The target is a phage-related protein, possibly a single domain of it.

Target sequence: MKMPKPVEFRGSALDDLRSFPSDARREAGHQIDQVQNGHEPADWKPMPTVGKGVREIRIRDAGDAFRVIYVAKLGDTVYILHCFQKKTQKTAKGDLHLAEQRYRDLLKELGR

Starting nanobody, numbered sequentially along the chain: QVQLVESGGGLVQPGGSLRLSCAASGFTFDDYAMSWVRQAPGEGFEWVSSINIFGYTVDGDSAKGRFTTSRDDAKNTLYLQMSNLQPEDTGVYYCATSLGLRGLANAQSWGQGTQVTVSS

A model of the two together, with the target as the first chain:
Amino acid sequence: MKMPKPVEFRGSALDDLRSFPSDARREAGHQIDQVQNGHEPADWKPMPTVGKGVREIRIRDAGDAFRVIYVAKLGDTVYILHCFQKKTQKTAKGDLHLAEQRYRDLLKELGR
Amino acid sequence: QVQLVESGGGLVQPGGSLRLSCAASGFTFDDYAMSWVRQAPGEGFEWVSSINIFGYTVDGDSAKGRFTTSRDDAKNTLYLQMSNLQPEDTGVYYCATSLGLRGLANAQSWGQGTQVTVSS
């Protein structure tokens, strides 16, 4: 049996995901499991403004929108960069900046 | 040191229900996926279900539609709610820390088990 990719949460991303409402948190867990097993999330989009290969998982719960920004093509690990509730149709500059900062920090840590 | 103690087993009539608990200590429970595994008399081990750290569950064939796995991270406790139990569900039920959500091979540290007997 092929083992799924490990997952690593950057900065406060794990705590942020744990703070999602329980249904949204559970659904995020489902989608991360899919990515760990080499599949694409059910609903995602590329995030080139954050970095090459970066994607956002899109989750809705009770009319609210949640996002999980990740990258999985830097090696054998799924990196979760930022988890947040989307308050407007446009992703807030603070959330994009934080995800980008964590992406850059990750590349430096990996020697890239 | 990982310690897992199962409880809640017992004798129940066919069609009945039981709720198993698994008390965890000696590690950061919140950081681990968990599995339920069972062993019927004279049989090998069978994976029952798994749950990741966010509450997403994957069920084995024997559990689908009848068993619900949950966790309470504040209480360091894993649960298995079993319903519509049948004699074939008789066995010792173990909880385990798990490296993944599918199959027996991912189970790492195991508890001592709790006996479930379904009989008239």
């Amino acid at each position: 049996m092929k083992m799924p990719k490990p997952v690593e949460f950057r900065g406060s991303a794990l705590d942020d995901l744990r703070s999602f409402p329980s249904d949204a948190r559970r659904e995020a867990g489902h989608q991360i499991d899919q990515v760990q097993n080499g599949h694409e999330p059910a609903d995602w989009k590329p995030m080139p403004t954050v970095g090459k290969g970066v994607r956002e998982i899109r989750i809705r719960d009770a009319g609210d929108a949640f996002r999980v920004i990740y990258v999985a093509k830097l090696g054998d690990t799924v990196y979760i960069l930022h988890c947040f509730q989307k308050k407007t149709q446009k992703t807030a500059k603070g959330d994009l900046h934080l995800a980008e900062q964590r992406y850059r920090d990750l590349l430096k840590e990996l020697g890239r | 040191q990982v310690q897992l103690v199962e409880s809640g087993g017992g004798l129940v009539q066919p069609g009945g229900s039981l709720r198993l608990s698994c008390a965890a200590s000696g590690f950061t429970f919140d950081d681990y996926a968990m599995s339920w595994v069972r062993q019927a008399p004279g049989e090998g081990f069978e994976w029952v279900s798994s749950i990741n750290i966010f509450g997403y569950t994957v069920d084995g064939d024997s559990a689908k539609g009848r068993f619900t796995t949950s966790r309470d991270d504040a209480k360091n406790t894993l649960y298995l709610q079993m319903s519509n139990l049948q004699p074939e569900d008789t066995g010792v039920y173990y909880c385990a820390t798990s490296l993944g959500l599918r199959g027996l091979a991912n189970a790492q540290s195991w508890g001592q088990g709790t006996q479930v007997t379904v009989s008239s």

All structures here are computed, and every change in binding is a model's judgment of the predicted interface, not a measurement.

The first variant, F54Q/R102N, is expected to reduce affinity sharply. In the starting design, the nanobody's Phe54 in CDR2 rests against the target's Phe9, Leu14, Leu17, Arg25 and Gly29, while Arg102 in CDR3 forms a salt bridge with the target's Asp33. Glutamine puts a polar amide on a largely greasy patch, and asparagine has no charge to offer Asp33. The model can no longer place the nanobody reliably, and either loss could be responsible.

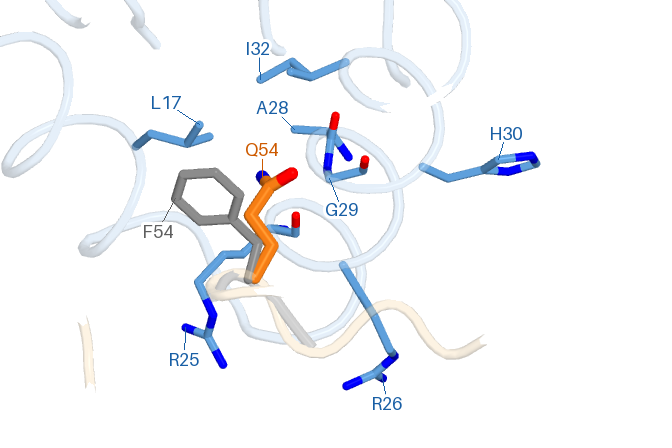
F54Q laid onto the earlier pose near the target's Leu17, Arg25 and Gly29, with the old side chain in gray, the new one in orange and target residues in blue. Throughout, dashed lines are the polar contacts of just the one model drawn; the text counts only contacts that most of the models share.

G55Q/Y56H/L101R also brings a large drop in predicted affinity. The nanobody's Gly55 only grazes the target's Arg26, but its neighbor Tyr56 lies across Gly29, His30 and Asp33 on a target helix, and Leu101 in CDR3 also leans on Asp33. Arginine might seem a good partner for that aspartate, yet no dependable complex emerges to show such a pairing.

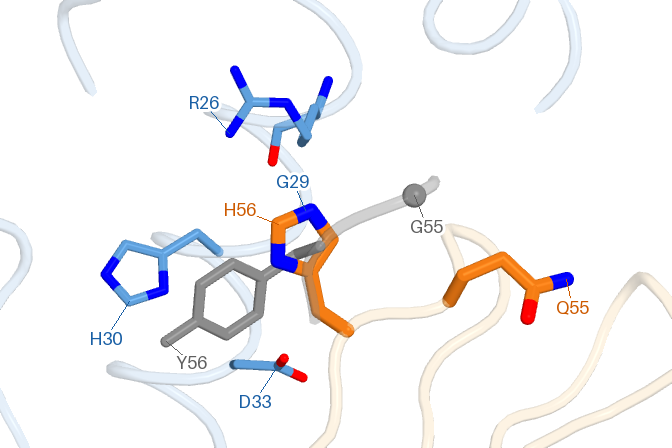
Y56H and G55Q with the target's Arg26, Gly29, His30 and Asp33.

With Y56H/N106K, affinity is again expected to fall steeply, and the binding position is uncertain. Asn106 in CDR3 has no consistent contact to lose, so suspicion falls on position 56. The target's Gly29 has no side chain, leaving a flat spot that tyrosine may cover better than the smaller, more polar histidine. The added lysine could still contribute.

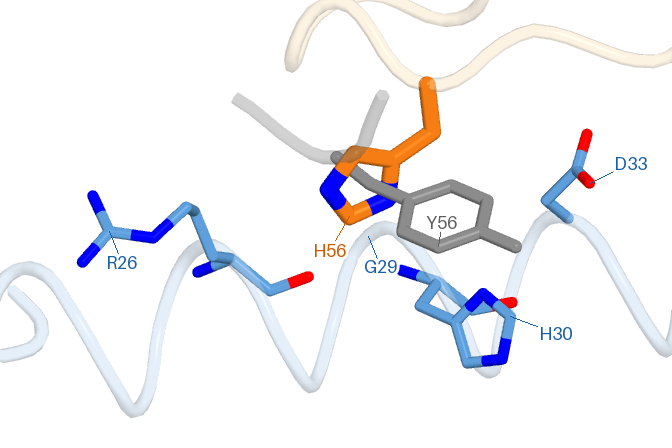
Y56H beside the target's Gly29, His30 and Asp33.

I53T/Y56F is predicted to weaken binding greatly, conservative though it looks. The nanobody's Ile53 just brushes the target's Leu14 and Arg18, and phenylalanine keeps the ring of Tyr56, dropping only its hydroxyl. Even so, the model settles on no clear arrangement. The hydroxyl may matter, or Ile53 may help shape CDR2; the contacts do not say.

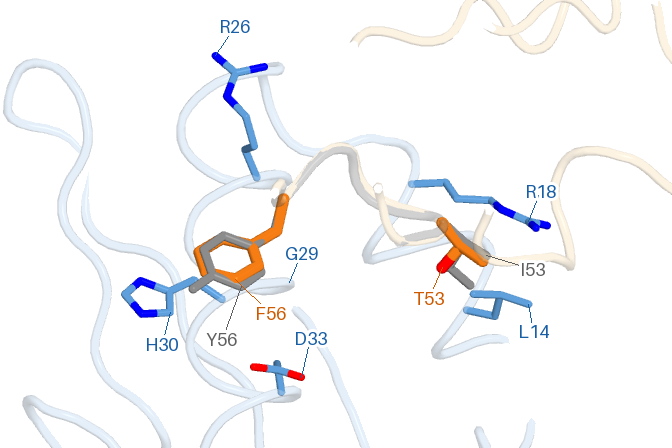
Y56F and I53T laid onto the earlier pose, with the target's Leu14, Arg18, Gly29 and His30.

For D30S/Y56R, the expected loss of affinity is large too. Asp30 in CDR1 hydrogen bonds to the target's Arg18 through its backbone, which serine could in principle also do. However, the variant removes a negative charge near that arginine and swaps the flat Tyr56 for a flexible, positive side chain near the target's Arg26. Poorer charge matching may help explain why it has no well-defined pose.

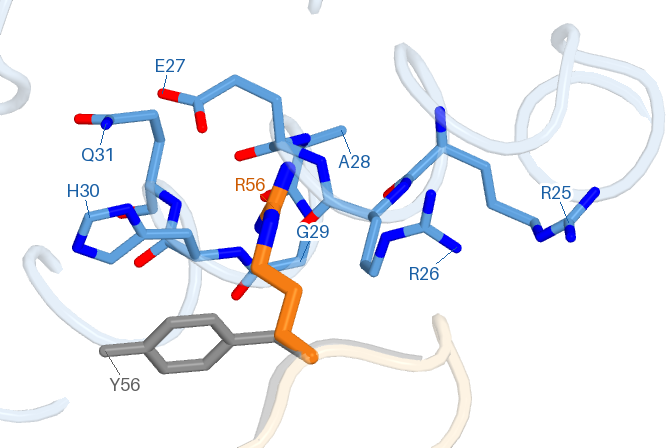
Y56R laid onto the earlier pose, near the target's Arg26, Gly29 and His30.

D31Q/Y56N is expected to reduce affinity substantially. The nanobody's Asp31 makes a salt bridge with the target's Arg18, which neutral glutamine cannot reproduce, and asparagine offers the helix much less surface than Tyr56 does. The predicted docking becomes unreliable.

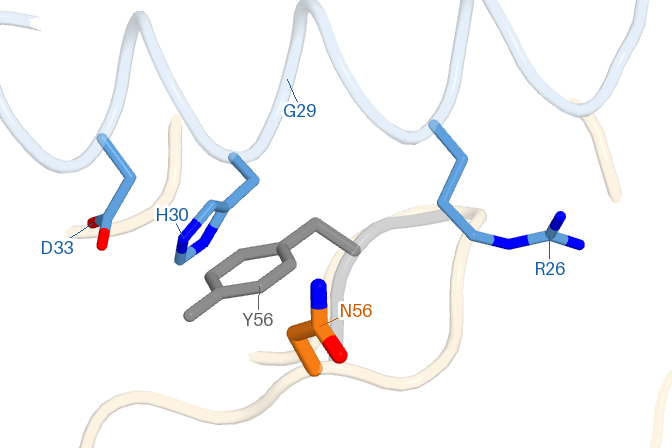
Y56N with the target's Arg26, Gly29, His30 and Asp33.

Changing the same positions to give D31V/Y56H likewise lowers predicted affinity by a wide margin. Valine can offer the target's Arg18 neither a charge nor a side-chain hydrogen bond. Histidine at the nanobody's position 56 once more accompanies an unresolved complex, whatever its partner replacement.

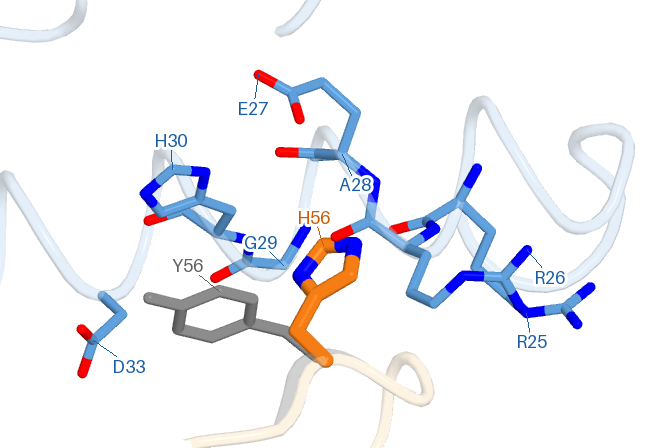
Y56H laid onto the earlier pose, beside the target's Gly29, His30 and Asp33.

N52Y/G55Y/L99S is expected to bind far more weakly. Asn52 in CDR2 hydrogen bonds to the backbone of the target's Gly29, a close approach that suits a short polar side chain. Tyrosines here and in place of the tiny Gly55 plausibly crowd the loop, though no trustworthy pose is available to confirm it. Leu99 in CDR3 has no stable contact in the starting design.

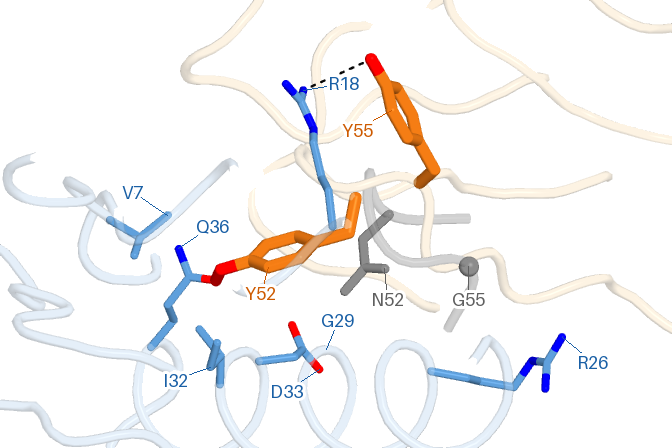
N52Y and G55Y among the target's Arg26, Gly29, Ile32 and Asp33.

A severe decline in predicted affinity also follows N52H/Y56T. Both of these nanobody positions meet the target's Gly29. Histidine can form hydrogen bonds, but with a different reach from asparagine, and threonine is probably too short to span the surface that Tyr56 covers. The model finds no convincing fit.

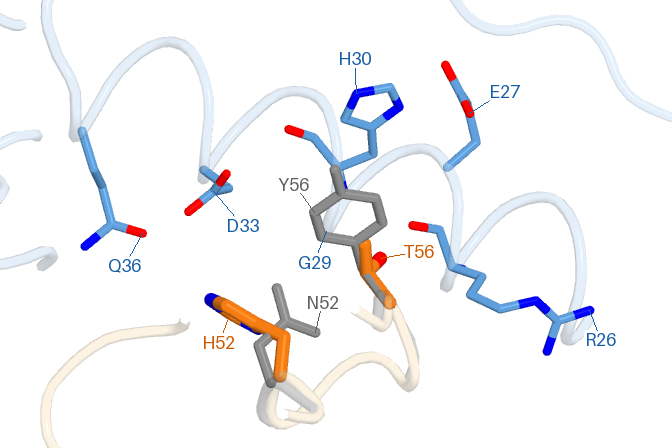
Y56T and N52H laid onto the earlier pose, near the target's Gly29, His30 and Asp33.

F54L/Y56N is expected to cut affinity drastically. Leucine keeps the nanobody's position 54 hydrophobic, but may fill the patch by the target's Phe9, Leu14 and Leu17 less fully than phenylalanine. With the Tyr56 ring gone as well and the pose in doubt, leucine cannot be judged separately.

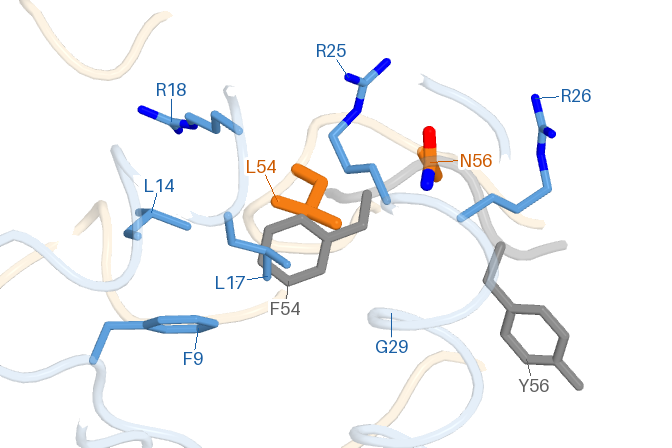
F54L and Y56N with the target's Phe9, Leu14, Leu17, Arg25 and Gly29.

The variant D31S/R102E comes with a major reduction in expected affinity. Both old side chains formed salt bridges, to the target's Arg18 and Asp33 respectively, and neither new one keeps a lasting contact. Glutamate presumably suffers from sharing the charge of Asp33. The nanobody's Asp30 picks up a salt bridge to Arg18, and its Tyr56 gains a hydrogen bond to the target's His30, but these do not make up the difference. The starting sequence remains the working design.

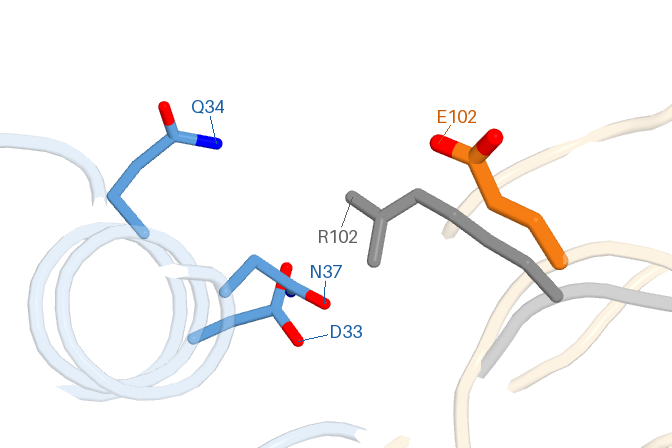
R102E near the target's Asp33, Gln34 and Asn37.

D31N/G55D/N106G is expected to enhance affinity, and becomes the working design. Asn31 trades the salt bridge with the target's Arg18 for a hydrogen bond, while the nanobody's Asp30 takes over the charge pairing. Where Gly55 merely skimmed the target's Arg26, Asp55 forms a salt bridge with Arg25. Gly106 comes into light contact with the target's Met3. The added bridge is an appealing explanation, since this face of the target is rich in arginine, but no variant tests it alone.

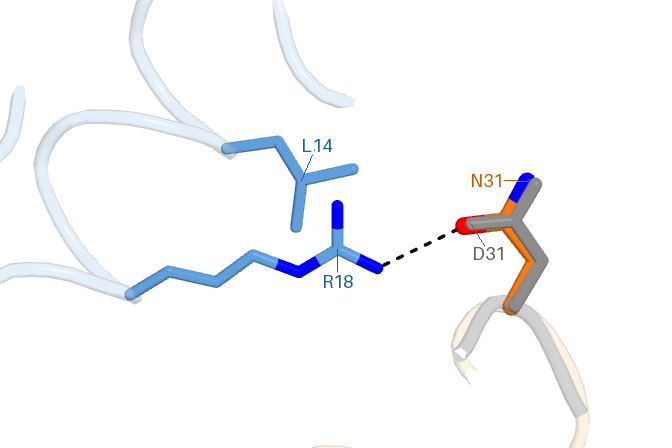
D31N beside the target's Leu14 and Arg18.

Made on this new background, R102K/G106A is predicted to reduce affinity heavily. Lysine keeps the positive charge of Arg102 but fails to maintain its salt bridge with the target's Asp33, and Ala106 loses the faint contact with the target's Met3. Charge alone may be insufficient at position 102: arginine reaches farther, and its flat tip can engage both oxygens of a carboxylate.

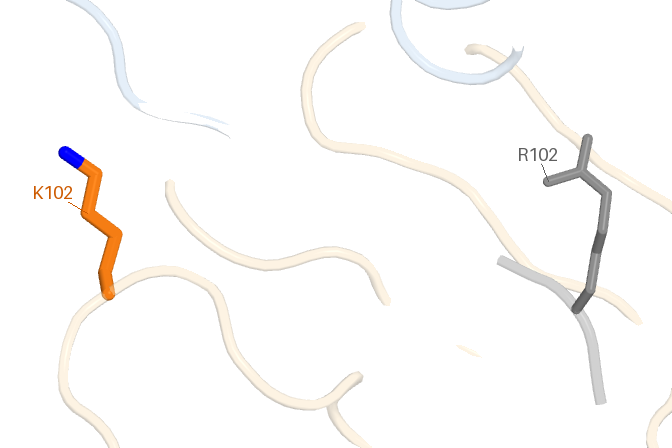
R102K, with the old binder laid onto the new pose and no target residue close enough to draw.

A105E/A107L raises the expected affinity and is carried forward. Ala105 in CDR3 only grazed the target's Met1 and Met3, whereas the longer Glu105 packs against Met3, perhaps using the nonpolar stem of its side chain. The nanobody's Leu99 now meets Met3 too. Position 107 has no regular target contact before or after, so any contribution from leucine is likely indirect, possibly through the shape of the loop.

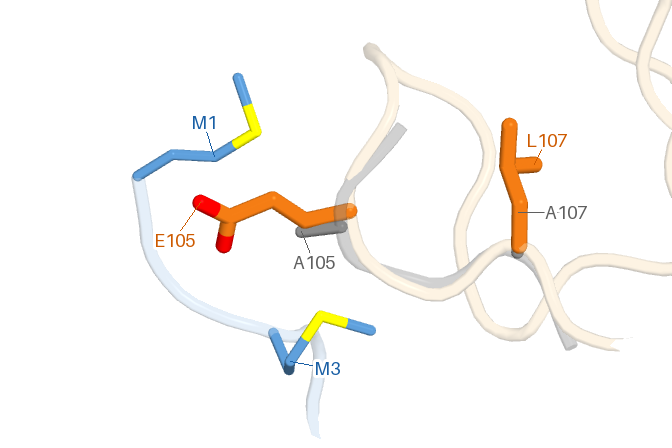
A105E and A107L with the target's Met1 and Met3.

With L101F/G106R, predicted affinity falls far below that of the working design. Leu101 sat against the target's Asp33, but the bulkier phenylalanine holds no consistent contact. Arg106 does reach the target's Pro4, yet the nanobody's Leu99 comes away from Met3. The ring may fit poorly at 101, or a positive charge may be unwelcome near the lysines at the start of the target chain.

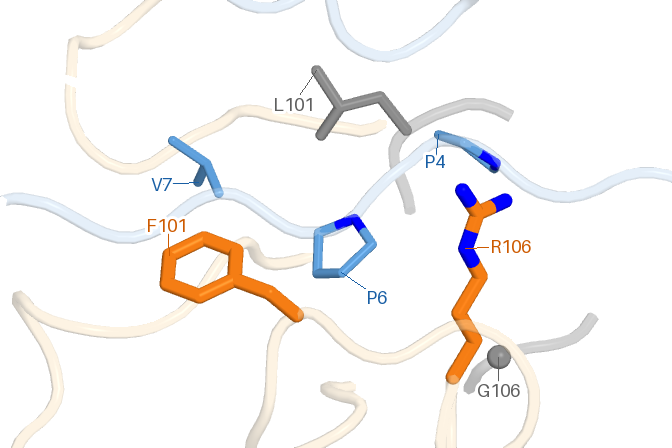
L101F and G106R, with the old binder laid onto the new pose near the target's Pro4, Pro6 and Val7.

D30E/Y56L is expected to reduce affinity considerably. Glutamate preserves the charge that the nanobody's Asp30 presents to the target's Arg18, but moves it outward. Leucine is hydrophobic, yet lacks the broad face that Tyr56 lays over the target's Gly29, His30 and Asp33. Even with the earlier gains in place, the model cannot settle on a complex.

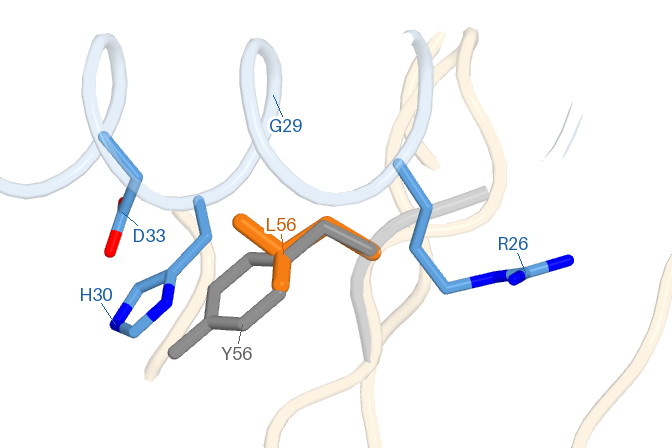
Y56L laid onto the earlier pose, by the target's Gly29, His30 and Asp33.

Y56Q/L99Y carries a large expected cost in affinity as well. Glutamine removes the ring at the nanobody's position 56, while tyrosine enlarges Leu99, which packs against the target's Met3 in the working design. As with the other variants lacking Tyr56, the pose is undetermined, and neither replacement is kept.

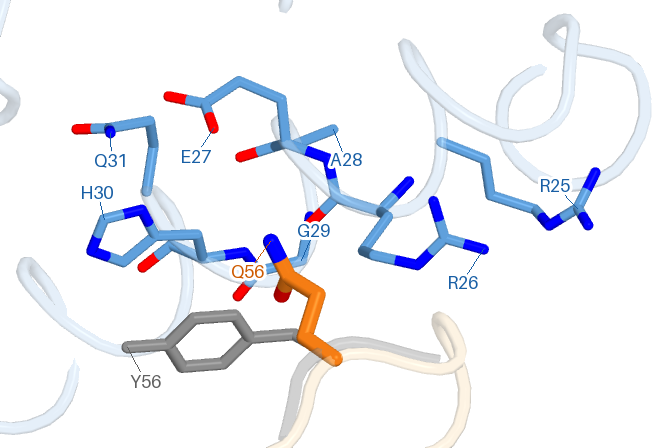
Y56Q laid onto the earlier pose, near the target's Arg26, Gly29 and His30.

G106F/Q108G is expected to enhance affinity and joins the working design. Gly106 only brushed the target's Met3, but Phe106 spreads over Lys2, Met3 and Pro4. An uncharged ring seems well suited to methionine, proline and the hydrocarbon part of lysine, and the gain comes despite the nanobody's Leu99 losing its contact with Met3. Position 108 has no persistent contact in either form, although glycine could help by letting CDR3 adjust.

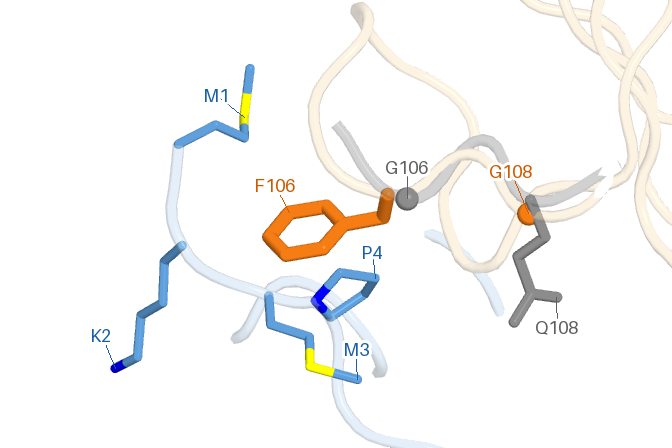
G106F and Q108G with the target's Met1, Lys2, Met3 and Pro4.

This is the best design overall. It carries D31N/G55D/A105E/N106F/A107L/Q108G relative to the start, has a confidently modelled interface, and is predicted to bind much more strongly.

Final sequence: QVQLVESGGGLVQPGGSLRLSCAASGFTFDNYAMSWVRQAPGEGFEWVSSINIFDYTVDGDSAKGRFTTSRDDAKNTLYLQMSNLQPEDTGVYYCATSLGLRGLEFLGSWGQGTQVTVSS

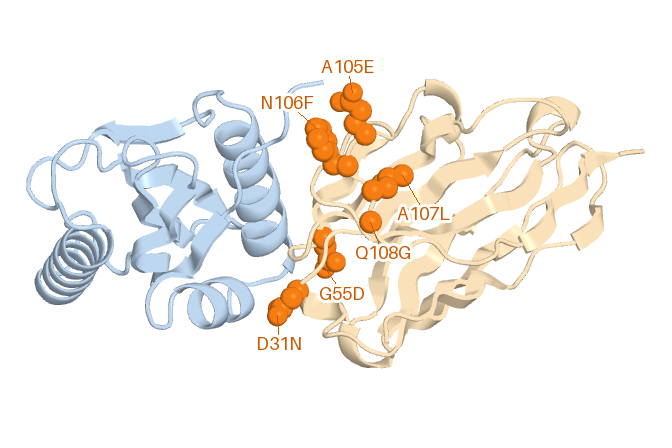
The whole final complex, with the target in pale blue, the nanobody in pale orange and side chains that differ from the start as orange spheres.

The predictions favor an intact CDR2 core: Phe54 on the hydrophobic patch around the target's Phe9, Leu14 and Leu17, Tyr56 across its Gly29, His30 and Asp33, and a compact Asn52 bonding to the Gly29 backbone. Every variant that replaces Tyr56 is expected to bind far more weakly, although each also carries another change.

Around that core, the predictions favor matched charges. The nanobody's Asp30 and Asn31 engage the target's Arg18, and Asp55 pairs with Arg25 while its backbone hydrogen bonds to Arg26. The target's Asp33 is best met by Arg102, with Leu101 packed alongside. CDR3 can extend the interface onto the start of the target chain, where Phe106 covers Lys2, Met3 and Pro4 and Arg102 also touches Met1.

The modelled results argue against giving up either CDR2 ring, enlarging positions 52 or 101, replacing Arg102 even with lysine, or putting a positive charge at 106. Because replacements always came in groups, these are patterns across variants, not isolated effects. The predicted gains come from preserving the core and adding contacts at its edges.